# Mutations in a minibinder against a UTRA domain-containing protein

The target is a UTRA domain-containing protein from Actinomycetes.

Target sequence: MTSEHADRYRTARGTGPSTPYTRDQGIDWSEYRLDKRFEQVQADAELAALFGCEPGERLLARHFVFYDNDQPTQMSTSYVRWSDVAGTPVADPINEPWPGGTRAQLATLGISVKQVTESFTAAMPTEHEAAVLRIGAGVPVLRYTRRHIADTGRVVEVAHPIVRRGDTTVVDFVIDLDD

Starting binder, 94 residues: SYFNLSGYSDDEILEEFEKYVEENLGGSAMFQYLLKQAEKDEKMKKFLVFLFKKFMEGEDINDLGDELLEFVEEEDIDLSKEDIKIILKKLYDN

A model of the two together, with the target as the first chain:
């Protein structure tokens, strides 16, 4: 069952299988806001373990805040190896956002993603998360780590953490069972 | 009104779209990628042709967005509402 959750993203009609703010509402197609800030960092022990690389490896950290109608709904930090993106449009924040998300973005570099893993935790927000998401300290969040894994088995992107408002987030799964 | 693509073949429409991207969208890496996909993917080709024809006819972004959502559902094209929003924003914000 570990990979079935990720399979939902190929059939999702939104930015993910649980983006409820776009359902049953009139759509303002002119509305899209994404705050973005990129910086180079060195992998600490945790990120190195998630990537399967050595601590100290140079990564591009891509900090995002996603909005729906001026309300922040998600914040995340996405890491990619600097060696994979240096000198490419992926390293320039002006090219965000990408239709088809990170998988489509990495495909422009010749990287074929075969697997996505996601590890979820329910949590109370940190002070920083509460401030960025404009939620009270008593509003829970869904915090998770996502990895994109190439067809070679190499981890090519780690989003750690992704933090979504827990009071408005529904994660839906459909699992087709063979008889 | 001034950029009627009626009578153009799908390939001719995509050639005009590529020129538009170069001349008006700074050679957007995102659109160049999509146009390359259309060379190998008939569904992406259909989408970009429909998108550019309607855009050049001067359609309002909200009318076109609704039509694109219906189009991708009817043609079983693997593009989400969010993908359509991204594409429209980049096309209309120049």

All structures and effects described here are computed predictions, and none has been confirmed by experiment.

## 1. Position 85

Mutating K to Q at position 85 appears to have no effect on predicted binding. In binder helix 5, glutamine still rests against target W29, but the hydrogen bond to the target's E31 backbone is lost and the binder shifts. That bond seems dispensable here, and the starting design remains the current lead.

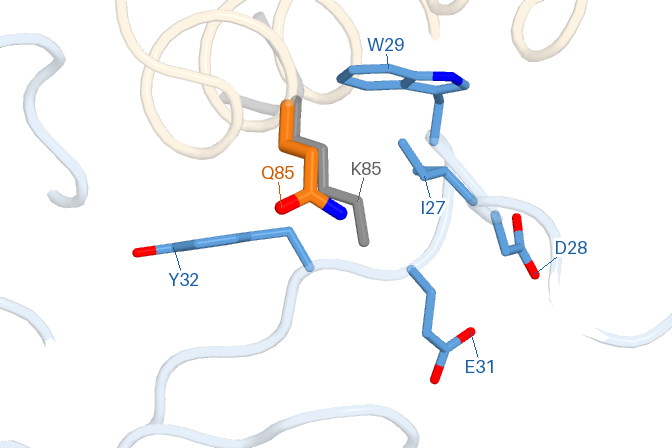
K to Q at position 85 near target W29 and E31, with the old side chain gray, the new one orange and target residues blue. Here and below, any dashes link polar atoms that lie close in one sampled model; the text counts only contacts that most of the models share.

## 2. Positions 61, 83 and 90

If I to W at position 61, D to W at 83 and K to W at 90 were introduced, binding would probably be severely compromised. The original residues contact target W29/S30, P99/G100 and P97, respectively. Three bulky rings may crowd these loops, but the model finds no reliable placement for the design, which is discarded.

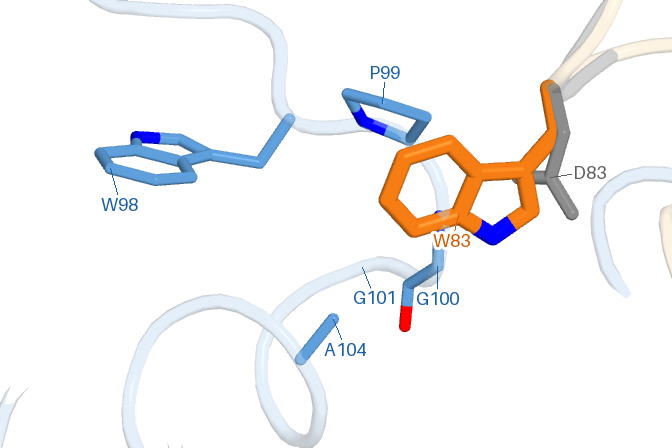
D to W at position 83 near target P99 and G100, overlaid on the earlier pose.

## 3. Positions 30, 77 and 81

Our model suggests that M to F at position 30, I to L at 77 and K to L at 81 together do not affect target recognition. Binder F30 keeps the contact with target P99, L77 grazes target R13, and L81 retains target W29 but loses I27. Binder K90 gains a hydrogen bond to the target's P97 backbone, while binder I86 loses target W98. These changes may offset one another, and the current lead stands.

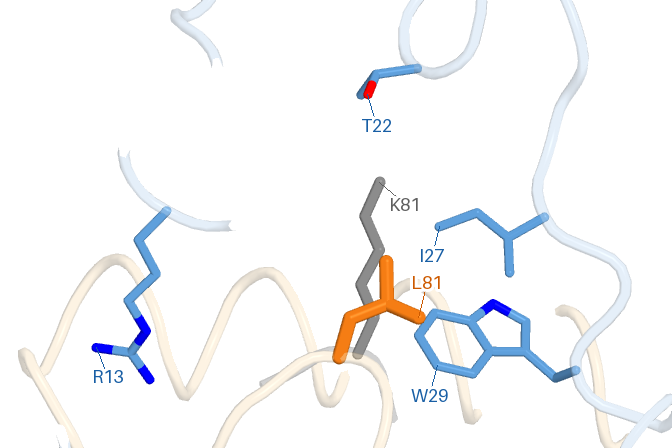
K to L at position 81 near target I27 and W29.

## 4. Positions 78 and 89

The design with D to N at position 78 and K to N at 89 shows sharply reduced predicted binding and is dropped. Binder D78, in a loop, has no stable target contact, whereas K89 lies against target Y32. Asparagine may be too short to reach that ring, although the uncertain binding geometry leaves this speculative.

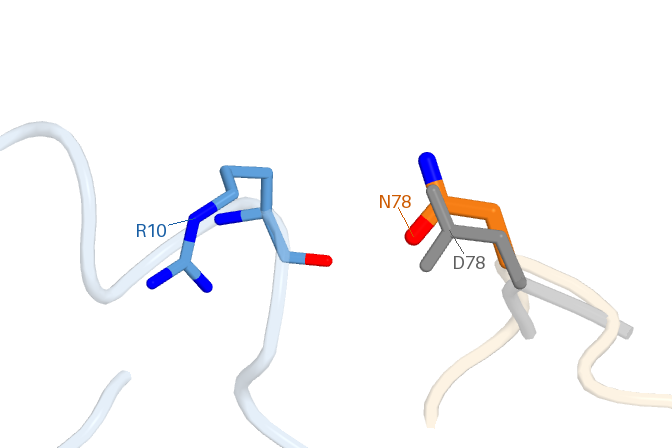
D to N at position 78 near target R10, overlaid on the earlier pose.

## 5. Positions 77 and 86

Introduced together, I to N at position 77 and I to V at 86 are a setback for predicted binding. Binder I77 makes no consistent contact, but I86 nestles among target Y32, P97, W98 and P99. The smaller valine may underfill this hydrophobic site. The design has no dependable pose to support that idea and is not kept.

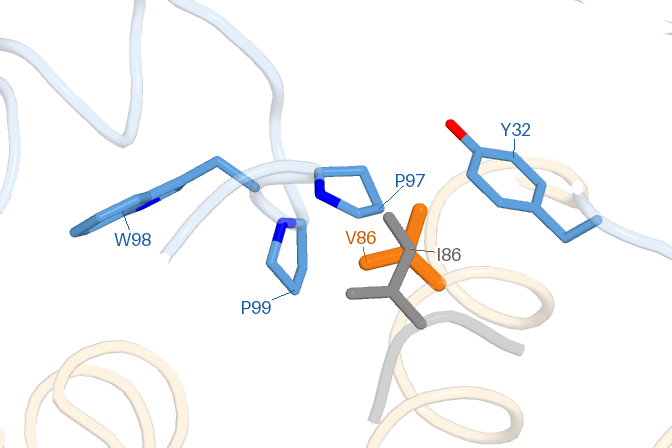
I to V at position 86 among target Y32, P97, W98 and P99.

## 6. Positions 83 and 88

Combining D to T at position 83 with L to D at 88 appears to impair predicted binding greatly. In the current lead, D83 hydrogen-bonds to the target's G100 backbone and L88 leans on target W29. Burying a carboxylate against that ring would plausibly be costly, but the new contacts cannot be resolved. Both mutations are discarded.

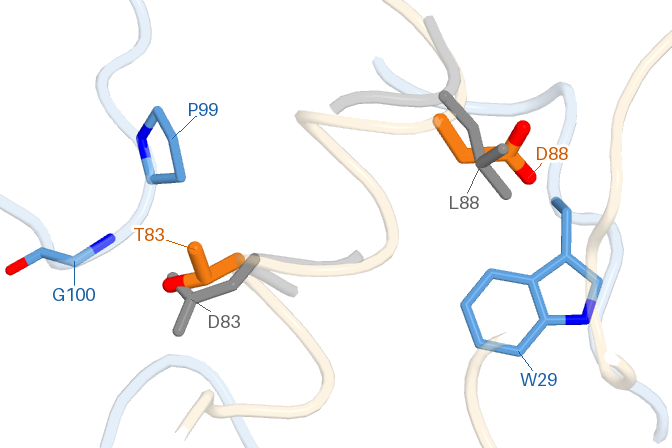
D to T at position 83 and L to D at 88 near target W29, P99 and G100, overlaid on the earlier pose.

## 7. Positions 69 and 90

With L to Y at position 69 and K to N at 90, binding would probably be badly compromised. Binder L69, in helix 4, meets target W29, and K90 reaches target P97. Tyrosine may be too large and asparagine too short, though the model cannot place the binder with confidence. The current lead stays.

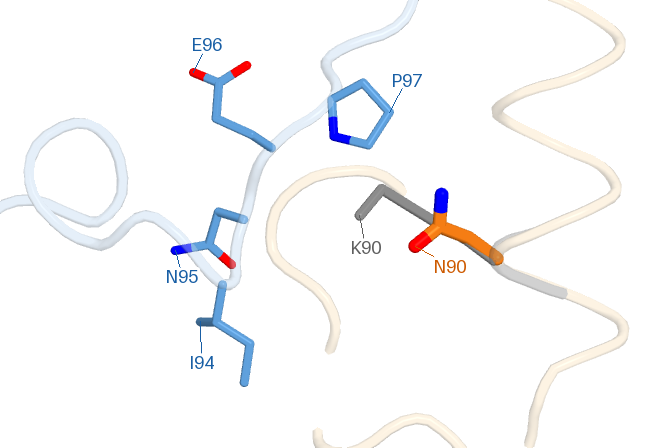
K to N at position 90 near target P97, overlaid on the earlier pose.

## 8. Positions 34, 61 and 85

Our model suggests that L to F at position 34, I to A at 61 and K to D at 85 strongly hinder recognition. Binder L34 only brushes target P99, while I61 and K85 both touch target W29. Alanine removes hydrophobic surface, and aspartate could repel target D28 and E31. No trustworthy pose distinguishes these explanations, and the design is dropped.

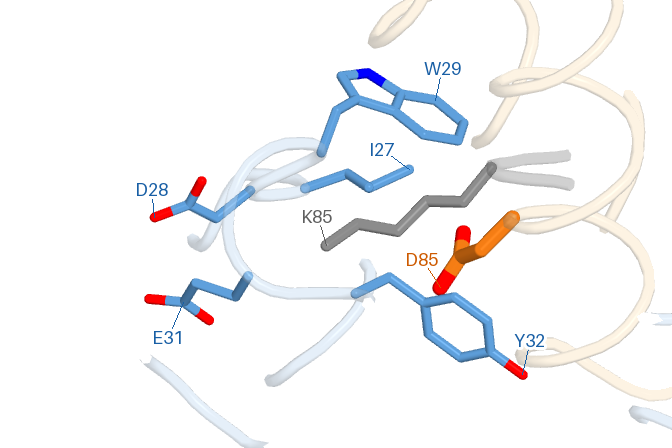
K to D at position 85 near target D28, W29 and E31.

## 9. Positions 82, 83 and 90

The design with E to D at position 82, D to E at 83 and K to E at 90 shows much weaker predicted binding and is set aside. The original residues hydrogen-bond to target Y32 and G100 and touch target P97, respectively. Altered reach could break those bonds, and the charge reversal falls near target E96, but the resulting arrangement is uncertain.

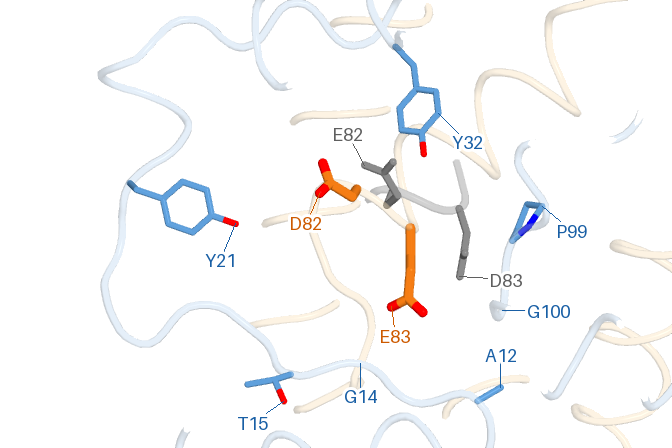
E to D at position 82 and D to E at 83 near target Y32, P99 and G100.

## 10. Positions 62, 82 and 84

Together, N to I at position 62, E to F at 82 and I to V at 84 are a major setback for predicted binding. The first two remove polar groups that bond to the target's W29 backbone and to its Y32, and the third trims a side chain touching W29. Any of these could contribute. The design lacks a reliable pose and is not retained.

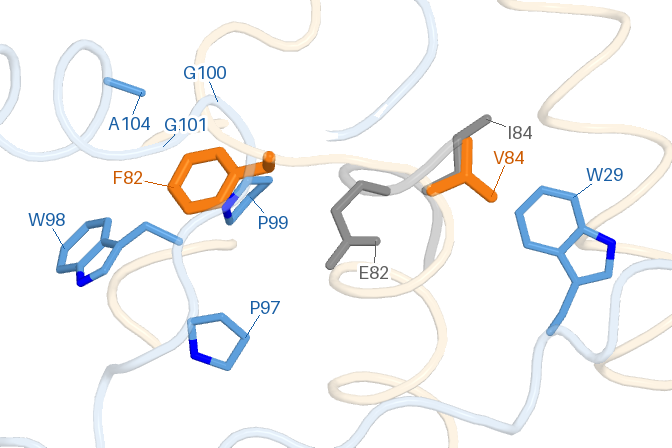
E to F at position 82 and I to V at 84, with target W29 and P97–G101, overlaid on the earlier pose.

## 11. Position 81

Mutating K to I at position 81 appears to improve predicted binding. In binder helix 5, lysine touches target I27 and W29, whereas isoleucine touches only W29, so added contacts do not explain the gain. An uncharged, branched side chain may suit this spot better, although leucine brought no net benefit alongside the other mutations in design 3. This design becomes the current lead.

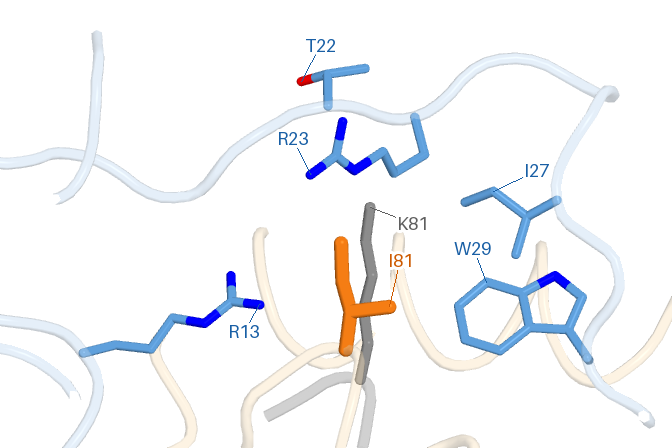
K to I at position 81 near target I27 and W29.

## 12. Positions 29 and 90

If A to P at position 29 and K to R at 90 were added, binding would probably be improved. Binder P29, in helix 2, keeps alanine's contact with target P89 but loses W98. Where lysine hydrogen-bonds to the target backbone at P97, arginine bonds at N95, E96 and P97, plausibly thanks to its multiple donors. Binder I81 also gains target I27, and K85 bonds to the target's D28 backbone. Neither mutation is tested alone, and both join the current lead.

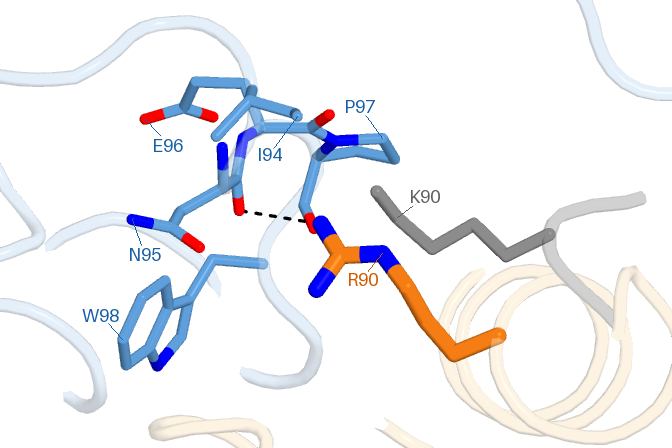
K to R at position 90 beside target N95, E96 and P97.

## 13. Positions 3, 33 and 80

Our model suggests that F to R at position 3, Y to W at 33 and S to T at 80 jointly enhance recognition. Binder position 3 has no lasting target contact before or after, W33 rests on target T108 as tyrosine did, and T80 newly skims target R8. The larger ring may cover the target helix better, but the contacts do not reveal which mutation helps. All three are carried forward.

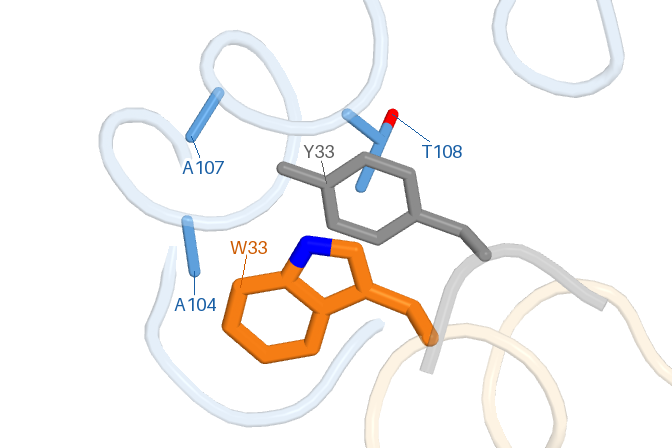
Y to W at position 33 near target A104 and T108.

## 14. Positions 55, 73 and 85

The design with F to Y at position 55, E to I at 73 and K to A at 85 shows greatly reduced predicted binding and is discarded. Binder position 55 still makes no stable contact, and I73 just reaches target A12. Binder A85 touches target W29 and Y32 but loses lysine's salt bridge to target E31 and its bonds to the D28 and E31 backbone. The pose moves, bringing binder W33 against target A104.

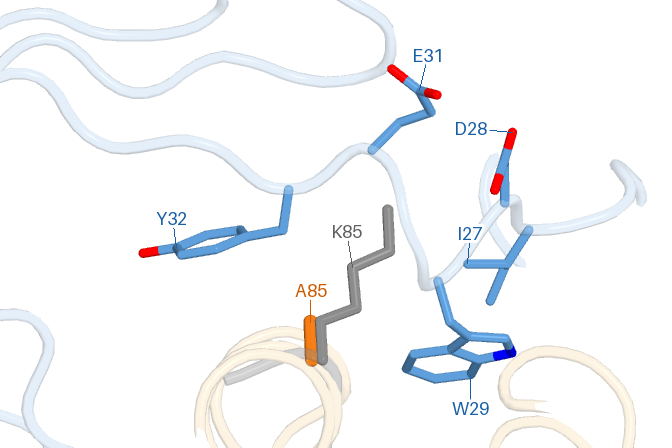
K to A at position 85, one of three mutations, near target D28, W29, E31 and Y32.

## 15. Position 85

Introduced alone, K to A at position 85 is a severe setback for predicted binding, enough to account for the preceding result. The same polar contacts vanish and the binder shifts. Binder E82 loses target Y32, and D83 loses its salt bridge to target R8, despite new contacts from binder W33 and K89. Lysine probably anchors the current lead and is retained. Glutamine was tolerated earlier, but it is long and polar, and lysine then made fewer bonds.

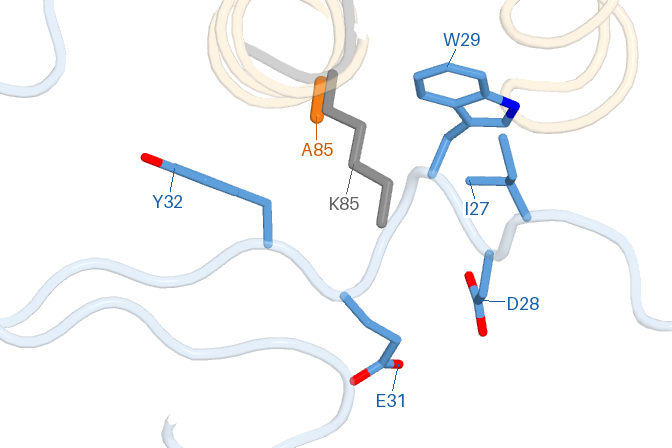
K to A at position 85 alone, near target D28, W29, E31 and Y32.

## 16. Position 88

Mutating L to M at position 88 appears to leave predicted binding unchanged. Methionine, similarly sized and hydrophobic, preserves the contact with target W29. Binder W33 gains target W98, while D83 loses its salt bridge to target R8. The current lead is kept.

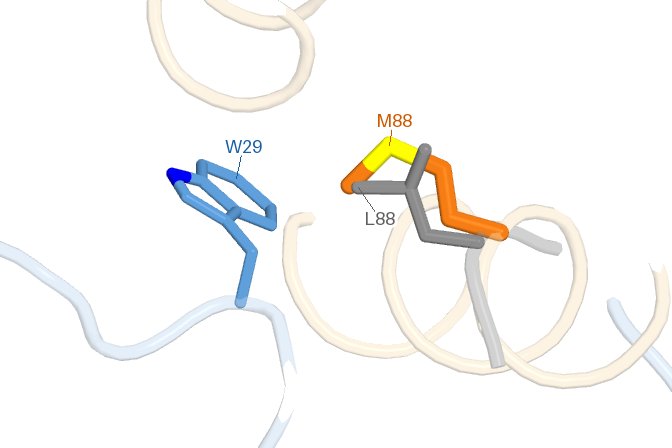
L to M at position 88 against target W29.

## What the predictions favor

The best overall is design 13, with a confidently modelled interface and far better predicted binding than the start. It carries R3, P29, W33, T80, I81 and R90.

Final sequence: SYRNLSGYSDDEILEEFEKYVEENLGGSPMFQWLLKQAEKDEKMKKFLVFLFKKFMEGEDINDLGDELLEFVEEEDIDLTIEDIKIILKRLYDN

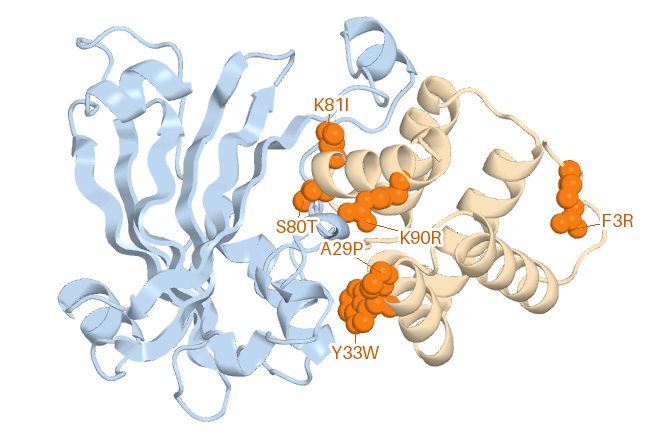
The final complex, with the target pale blue, the binder pale orange and side chains that differ from the start as orange spheres.

The predictions favor a hydrophobic cradle for target W29, formed by binder I61, L69, I81, I84 and L88 (or M88), with N62 and D66 supplying hydrogen bonds. Binder M30, I86 and I87 cover target P99, while P29 and W33 meet target P89 and T108.

Around these patches, the model favors polar side chains of suitable reach: K85 for target D28 and E31, R90 for the target's N95–P97 backbone, E82 for target Y32, and D83 for target R8 and G100. Binder K89 also lies against target Y32.

The clearest thing to avoid is cutting K85 back to alanine. Evidence from combined mutations also argues, less firmly, against acidic residues at binder positions 85, 88 and 90, shorter side chains at 86 and 89, and bulky aromatics at 61, 69, 82, 83 and 90.